# Fitting a minibinder to a cytochrome b5 domain protein

The surface this binder covers is a patch of helices and loops on a cytochrome b5 heme-binding domain-containing protein from Chytridiomycetes. It offers aromatic and aliphatic side chains to pack against, along with loop glycines, serines and several lysines. The binder is a helical protein of 90 residues. All structures and outcomes here are computed by a prediction model, not measured, so real binding may differ.

Target sequence: MSFGNIKPGEGPDLPPGDKVFTAAELAQYNGESEGKPIYLAVKGVVYDVTKSAQMYGPTGGYKNFAGKDASMALGKSSTKIEDCVGDYSTLSAEQLDVLNKWEAFFKKKYNILGTVARS

Starting binder: MAEKALERLLRLIEEIEDPEDRANAREIYEELSEEIISALEGFSYELEYAEDDYMFLLQFKMALRNYPEGEKKEKLEEIYDILMERVKKR

The two are predicted to dock like this:
């Protein structure tokens, strides 16, 4: 047990999982069900963002990402539902840099559960 | 919450080296402080815990993109542009 001066539990605490989610399975974890975890995908990788439910739950600024692949939206700095698609091939080089910074952020903060099935 | 994110934004503004840019950003910040708080509603948790200034500004931009279109949004985006240009150089 650590006292007072420990590093907070701010990063992943499990090894990366290897589950393959369909889009329909991922959508089940969209923050609409109290008590269920909240997941989202970035560049096809599924993250458990439940500890940040204030942001990704139904009252948060990122609620539209919950249960979806947010890759294009993150690159565009958009929270619009129509931008929450995994195909980020239309991003400019600058937008891709933004997406890659978000990817690094998610990798440092959240457990990886698996990947989204390629369609 | 939003108040801590607002304080962090001010600290970044005060660190702007170019005095004209700093004065412009400070003026917008002071004029629109309530609008900044409103824009950050729903984003403040991640903004408070953003690990570095670049991630803070990316999340600030995300919050601003949800703000209604108009002159106030454009002024707030000017703060973002000044700060992000500085942070990218580092």
């Amino acid at each position: 047990m650590s006292f007072g001066n420990i590093k907070p539990g701010e990063g992943p605490d499990l090894p990366p999982g290897d589950k393959v989610f369909t889009a329909a399975e991922l959508a089940q974890y969209n923050g609409e069900s109290e008590g269920k975890p909240i997941y989202l995908a970035v560049k096809g990788v599924v993250y458990d963002v439940t500890k940040s439910a204030q942001m990704y739950g139904p009252t948060g600024g990122y609620k539209n990402f919950a249960g979806k692949d947010a890759s294009m939206a993150l690159g565009k700095s958009s929270t619009k539902i129509e931008d929450c698609v995994g195909d980020y091939s239309t991003l400019s080089a600058e937008q891709l840099d933004v997406l890659n910074k978000w990817e690094a952020f998610f990798k440092k903060k959240y457990n990886i559960l698996g990947t989204v099935a390629r369609s | 919450m939003a108040e801590k994110a607002l304080e962090r934004l001010l600290r970044l503004i005060e660190e702007i080296e170019d005095p004209e840019d700093r004065a412009n950003a400070r003026e917008i910040y002071e004029e629109l402080s309530e609008e900044i708080i409103s824009a950050l509603e729903g984003f403040s948790y991640e903004l408070e815990y953003a690990e570095d200034d670049y991630m803070f500004l990316l999340q600030f931009k995300m919050a601003l993109r949800n703000y209604p279109e108009g002159e106030k949004k454009e002024k707030l985006e000017e703060i973002y542009d000044i700060l992000m240009e500085r942070v990218k150089k580092r």

Each design adds mutations to the baseline, the best binder so far. Residues belong to the binder unless marked as the target's.

## 1. p.Tyr54Phe

Q: Tyr54, in helix 4, rests against target Lys101. What happens when p.Tyr54Phe removes its hydroxyl?

A: Predicted binding is far weaker, and the mutation is dropped. The model cannot place the binder reliably, so the hydroxyl appears to matter for reasons the contacts do not reveal.

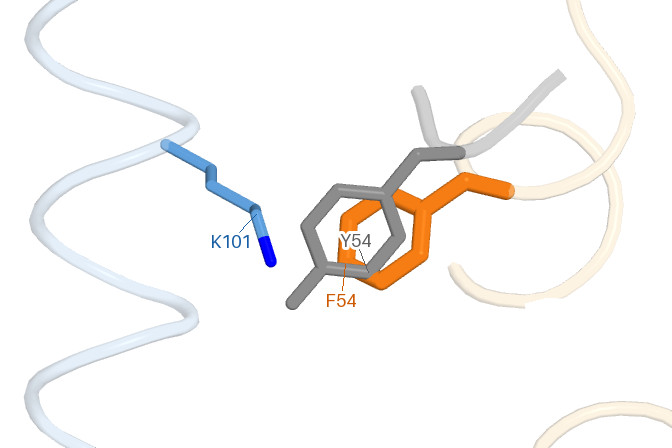
p.Tyr54Phe beside target Lys101, with the old side chain gray, the new one orange and the target blue. These views use one predicted model apiece and draw its polar contacts as dashes; the text follows the consensus of the predictions, so the two can differ.

## 2. p.Met55Tyr

Q: Met55, in helix 4, nestles against target Lys101, Trp102 and Phe105. How does p.Met55Tyr fare?

A: It is predicted to impair binding severely, so Met55 stays. No dependable binding arrangement emerges. A rigid ring may not fit where flexible methionine does.

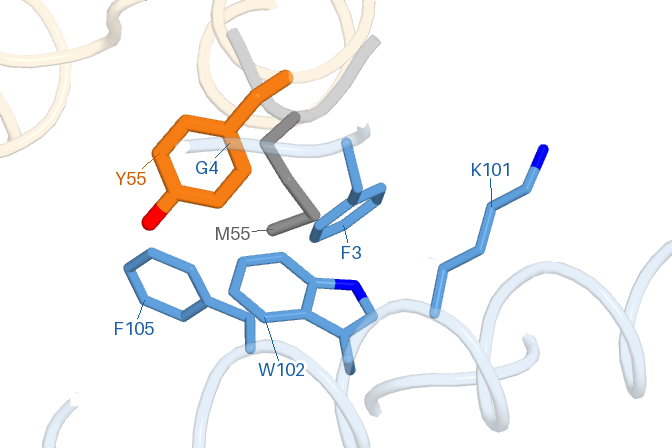
p.Met55Tyr with target Lys101, Trp102 and Phe105.

## 3. p.Gln59His

Q: Gln59, in helix 4, hydrogen-bonds to target Tyr62 and touches target Trp102. What does p.Gln59His do?

A: Predicted affinity increases, making this the baseline. Histidine keeps both interactions and also packs against target Tyr62, suggesting that a polar ring suits this aromatic patch. The binder shifts: Met62 reaches target Leu74, while Gly42 loses its backbone hydrogen bond to target Gly61.

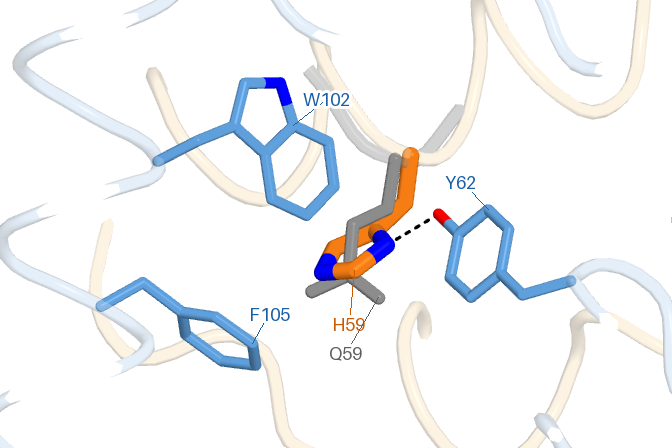
p.Gln59His with target Tyr62, Trp102 and Phe105.

## 4. p.Tyr45His and p.Asp52Glu

Q: Tyr45, in helix 3, grazes the target near its Gln54, and loop residue Asp52 forms a salt bridge with target Lys101. What follows from p.Tyr45His plus p.Asp52Glu?

A: The pair is predicted to diminish binding and is discarded. His45 hydrogen-bonds to target Gln54, but the salt bridges from positions 51 and 52 disappear, as does Leu58's packing against target Val98 and Lys101. These losses may outweigh the gain, though either mutation could be responsible.

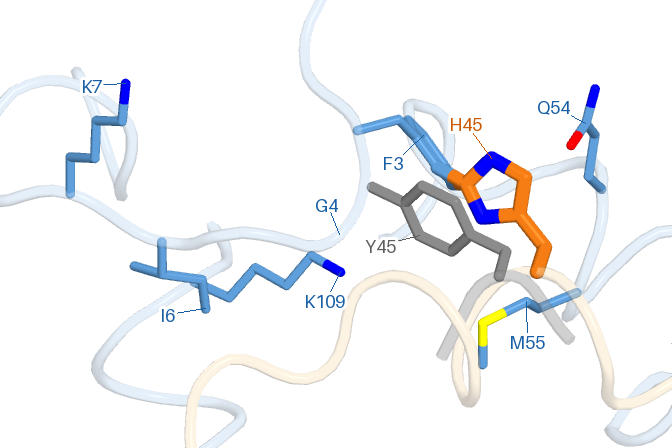
p.Tyr45His with target Lys7, Gln54, Met55 and Lys109.

## 5. p.Phe43Ile and p.Met62Gln

Q: Loop residue Phe43 covers target Met55, Gly61 and Tyr62. Met62, in helix 4, sits in a pocket including target Tyr62, Phe65, Leu74 and Trp102. How do p.Phe43Ile and p.Met62Gln fare together?

A: By the model, this design is much less likely to bind, so the baseline stands. Its placement is uncertain. Losing a ring, putting an amide in a greasy pocket, or both could be the cause.

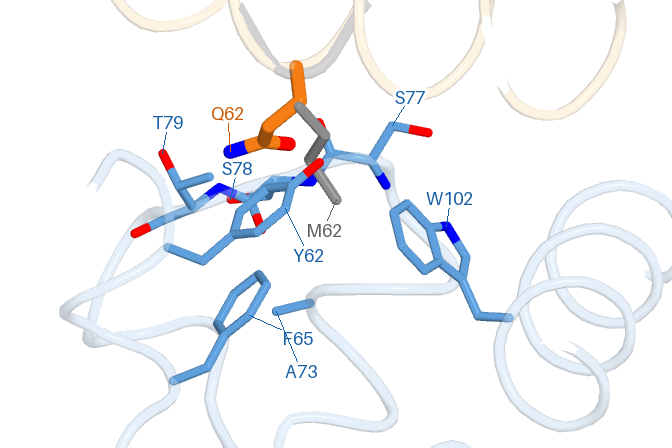
p.Met62Gln overlaid on the baseline's pose, with target Tyr62, Phe65 and Trp102.

## 6. p.Tyr45Phe and p.Met62Val

Q: Tyr45 only skims the target, whereas Met62 reaches into its pocket. What comes of p.Tyr45Phe with p.Met62Val?

A: Predicted binding is about the same, and neither is kept. The binder shifts, with the shorter Val62 touching only target Tyr62 and Ser77. Phe45 packs against target Gln54 and Met55, perhaps compensating for the emptier pocket.

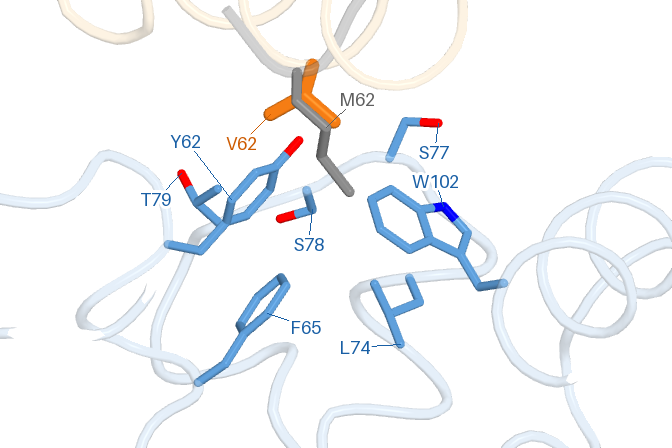
p.Met62Val with target Tyr62, Phe65, Leu74, Ser77 and Trp102.

## 7. p.Glu46Trp

Q: Glu46, in helix 3, lies against target Met55. What happens when p.Glu46Trp puts a large ring there?

A: Predicted affinity hardly moves, so Glu46 remains. Tryptophan adds contact with target Phe105 and Lys109, but Asp52 and Leu58 let go of target Lys101. The gains and losses may cancel.

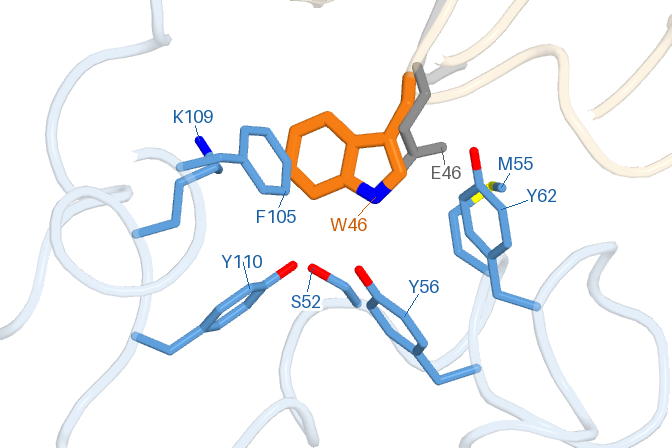
p.Glu46Trp with target Met55, Phe105 and Lys109.

## 8. p.Tyr45Met

Q: Tyr45 brushes target Lys7, Gly9, Gln54 and Lys109. What is the effect of p.Tyr45Met?

A: Predicted binding is essentially unchanged, and the baseline stays. Methionine makes only glancing contact with target Gln54, suggesting that this position contributes little in the current arrangement.

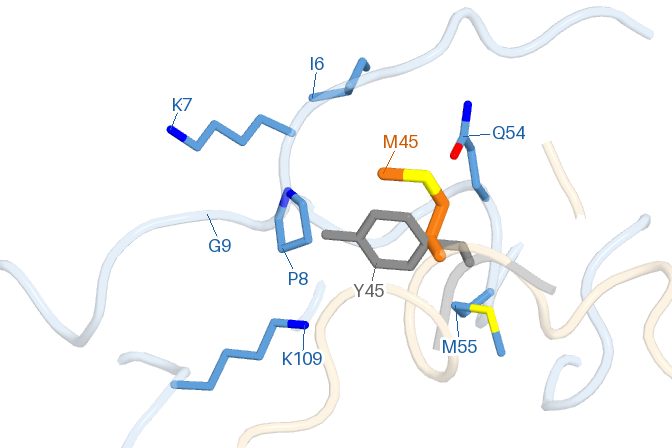
p.Tyr45Met with target Lys7, Gln54, Met55 and Lys109.

## 9. p.Lys4Arg and p.Ala50Ser

Q: Neither Lys4, in helix 1, nor loop residue Ala50 touches the target consistently. What do p.Lys4Arg and p.Ala50Ser do?

A: Together they are predicted to improve binding, and both join the baseline. Neither new residue engages the target, although Gly42 regains its backbone bond to target Gly61. The effect may be indirect and cannot be assigned to either mutation.

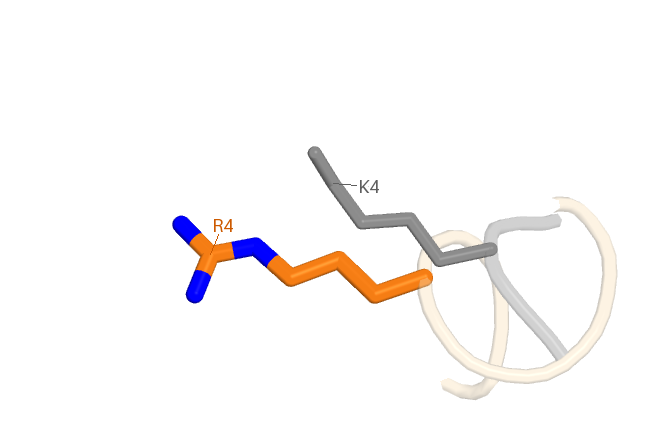
p.Lys4Arg, with no target residue near enough to draw.

## 10. p.Arg8His and p.Arg65Asn

Q: Arg8, in helix 1, has no stable target contact. Arg65, in helix 4, hydrogen-bonds to the backbone of target Lys76 and Ser77. How does p.Arg8His with p.Arg65Asn turn out?

A: Predicted binding is stronger, and both carry forward. Asn65 keeps only the bond to target Ser77, so the contacts do not explain the gain. Shedding positive charge might help against a lysine-rich surface.

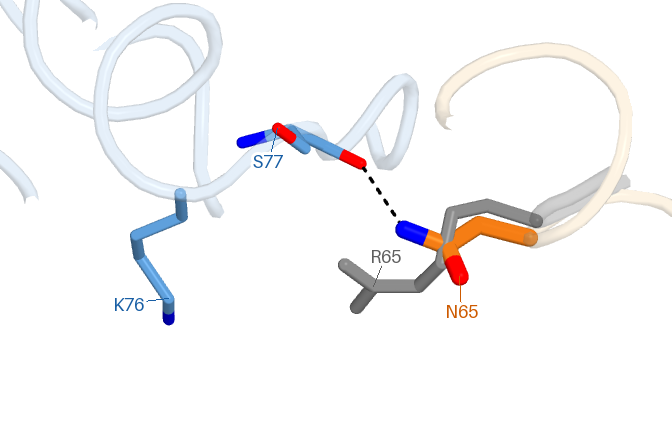
p.Arg65Asn with target Lys76 and Ser77.

## 11. p.Leu58Phe

Q: Leu58, in helix 4, leans on target Val98 and Trp102. What does p.Leu58Phe change?

A: Predicted affinity decreases, so leucine stays. Phe58 keeps those partners and reaches target Lys101, which Met55 stops touching. The rigid ring may disturb its neighbor's packing.

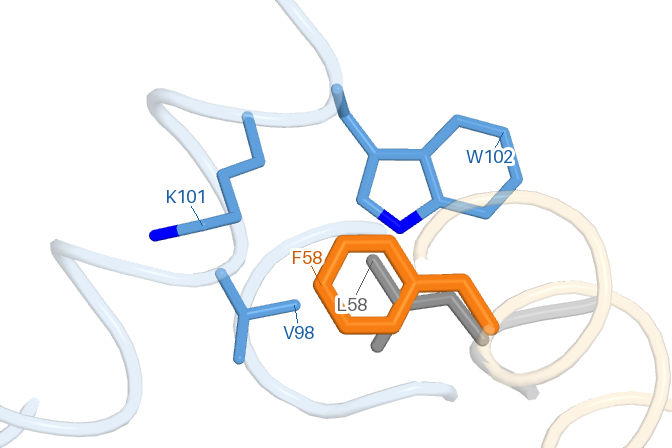
p.Leu58Phe with target Val98, Lys101 and Trp102.

## 12. p.Leu58Arg and p.Met62Val

Q: Leu58 and the pocket residue Met62 both touch target Trp102. What results from p.Leu58Arg plus p.Met62Val?

A: The model finds this design about as likely to bind, and it is not adopted. In a shifted arrangement, Arg58 still packs against target Val98 and Trp102 and hydrogen-bonds to target Ser77. That bond may offset Val62's shallower reach.

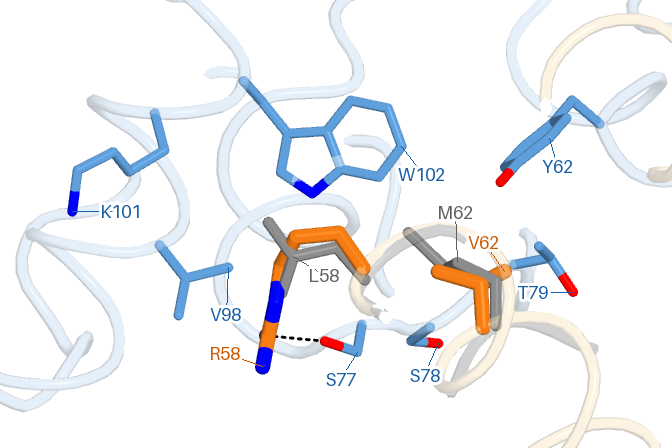
p.Leu58Arg and p.Met62Val with target Tyr62, Ser77, Val98 and Trp102.

## 13. p.Asp52Ala and p.Leu58Gln

Q: Asp52 now lacks a steady target partner, while Leu58 spans target Val98 and Trp102. How do p.Asp52Ala and p.Leu58Gln fare?

A: They are predicted to impair binding and are set aside. Ala52 makes no lasting contact, and Gln58 retains only target Trp102. Glutamine may be too polar for target Val98, though the loop mutation could also contribute.

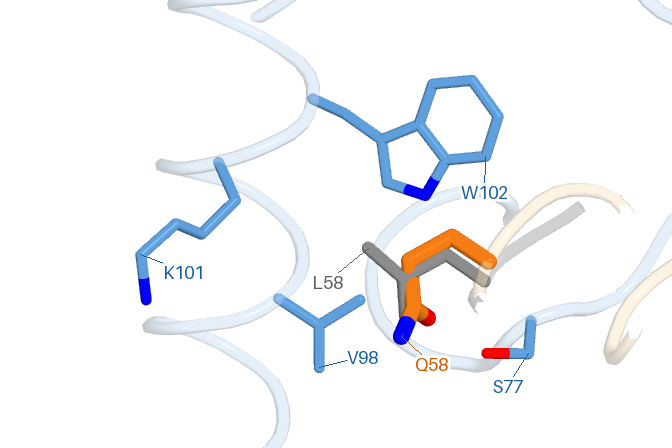
p.Leu58Gln with target Ser77, Val98, Lys101 and Trp102.

## 14. p.Tyr49Arg

Q: Tyr49, in helix 3, rests against target Lys7. What happens with p.Tyr49Arg?

A: The mutation is predicted to boost binding and enters the baseline. Arg49 has no persistent target contact, but Tyr45 now packs against target Ser52. The benefit may come from how the helix settles.

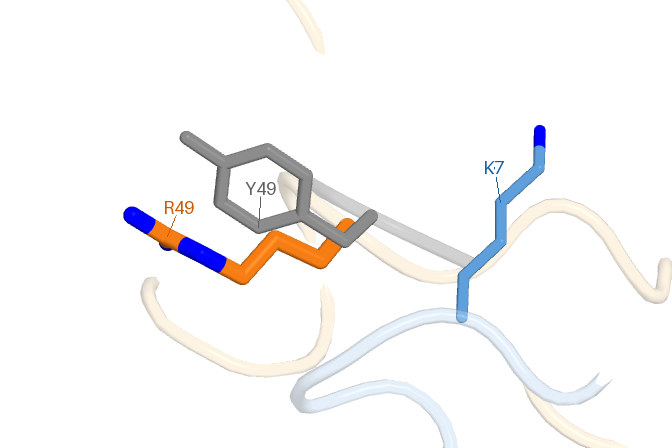
p.Tyr49Arg with target Lys7.

## 15. p.Tyr45Gln

Q: Tyr45 now lies across target Ser52, Gln54 and Met55. What does p.Tyr45Gln do?

A: Predicted binding is weaker, so tyrosine is retained. Gln45 touches only target Met55, which Phe43 also picks up. The broad ring probably covers this stretch better than a narrow amide.

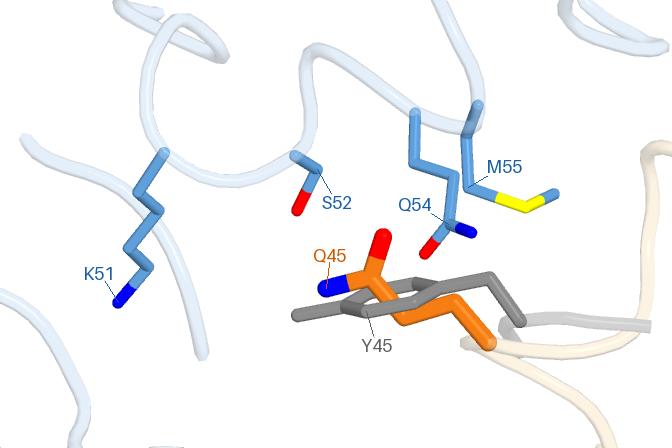
p.Tyr45Gln with target Ser52, Gln54 and Met55.

## 16. p.Tyr45Glu and p.Glu46Gln

Q: Tyr45 covers that same stretch, while Glu46 touches target Met55 and forms a salt bridge with target Lys109. What follows from p.Tyr45Glu with p.Glu46Gln?

A: This design is less likely to bind, by the model, and is dropped. Glu45 loses target Gln54, and Gln46 trades the salt bridge for hydrogen bonds to target Lys109 and Tyr110. Either the missing ring or the missing charge pair could account for it.

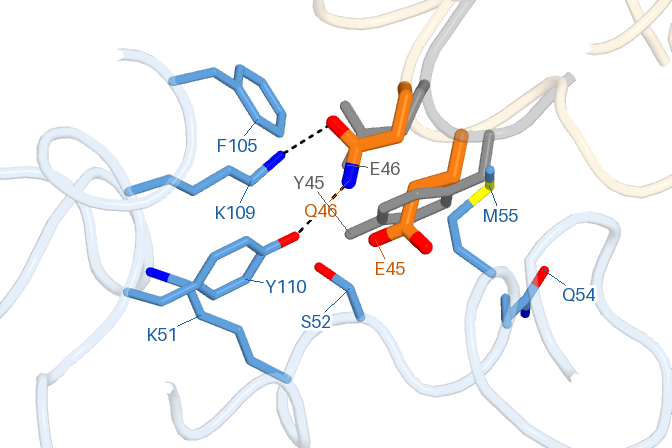
p.Tyr45Glu and p.Glu46Gln with target Ser52, Met55, Lys109 and Tyr110.

## 17. p.Lys61Arg and p.Pro68Leu

Q: Lys61, in helix 4, grazes target Ser77, and loop residue Pro68 has no regular target contact. How does p.Lys61Arg with p.Pro68Leu turn out?

A: Predicted affinity decreases, leaving the baseline in place. Arg61 packs against target Ser77, and Tyr45 and Glu46 gain hydrogen bonds. However, Gly42's bond to target Gly61 and Glu46's salt bridge are lost. That exchange may be unfavorable, and either mutation could drive it.

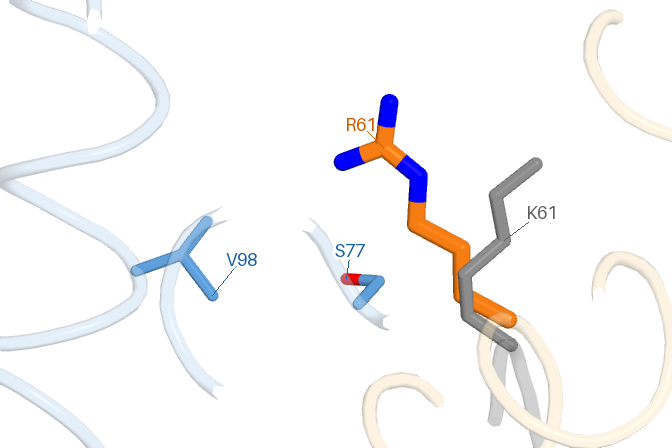
p.Lys61Arg with target Ser77 and Val98.

## The resulting binder

Design 14 is the best overall, with far stronger predicted binding than the start and a confidently modelled interface. It carries p.Lys4Arg, p.Arg8His, p.Tyr49Arg, p.Ala50Ser, p.Gln59His and p.Arg65Asn.

Final binder: MAERALEHLLRLIEEIEDPEDRANAREIYEELSEEIISALEGFSYELERSEDDYMFLLHFKMALNNYPEGEKKEKLEEIYDILMERVKKR

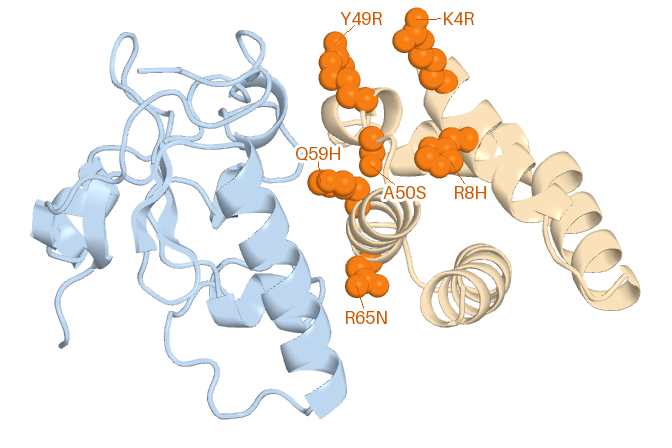
The final complex, with the target pale blue, the binder pale orange and side chains that differ from the start as orange spheres.

## What this target wants from a binder

The predictions favor a largely hydrophobic face on helix 4, gathered around target Trp102. That means tyrosine at 54, flexible methionine at 55, leucine at 58, and histidine at 59 to both pack against and hydrogen-bond to target Tyr62. Met62 fills the adjoining pocket, although valine is tolerated alongside certain other mutations.

Around this center, the model favors Phe43 against target Gly61 and Tyr62, a tyrosine ring at 45, and Gly42's backbone bond. Polar side chains complete the rim: Asn65 and Asn66 bond to target Ser77 and Thr79, while Glu46 and Lys88 pair with target Lys109 and Glu94.

The predictions argue against phenylalanine at 54 or 58, tyrosine at 55, glutamine at 45, and isoleucine at 43 combined with glutamine at 62. They favor preserving the fit of helix 4 over adding bulk simply to touch more of the target.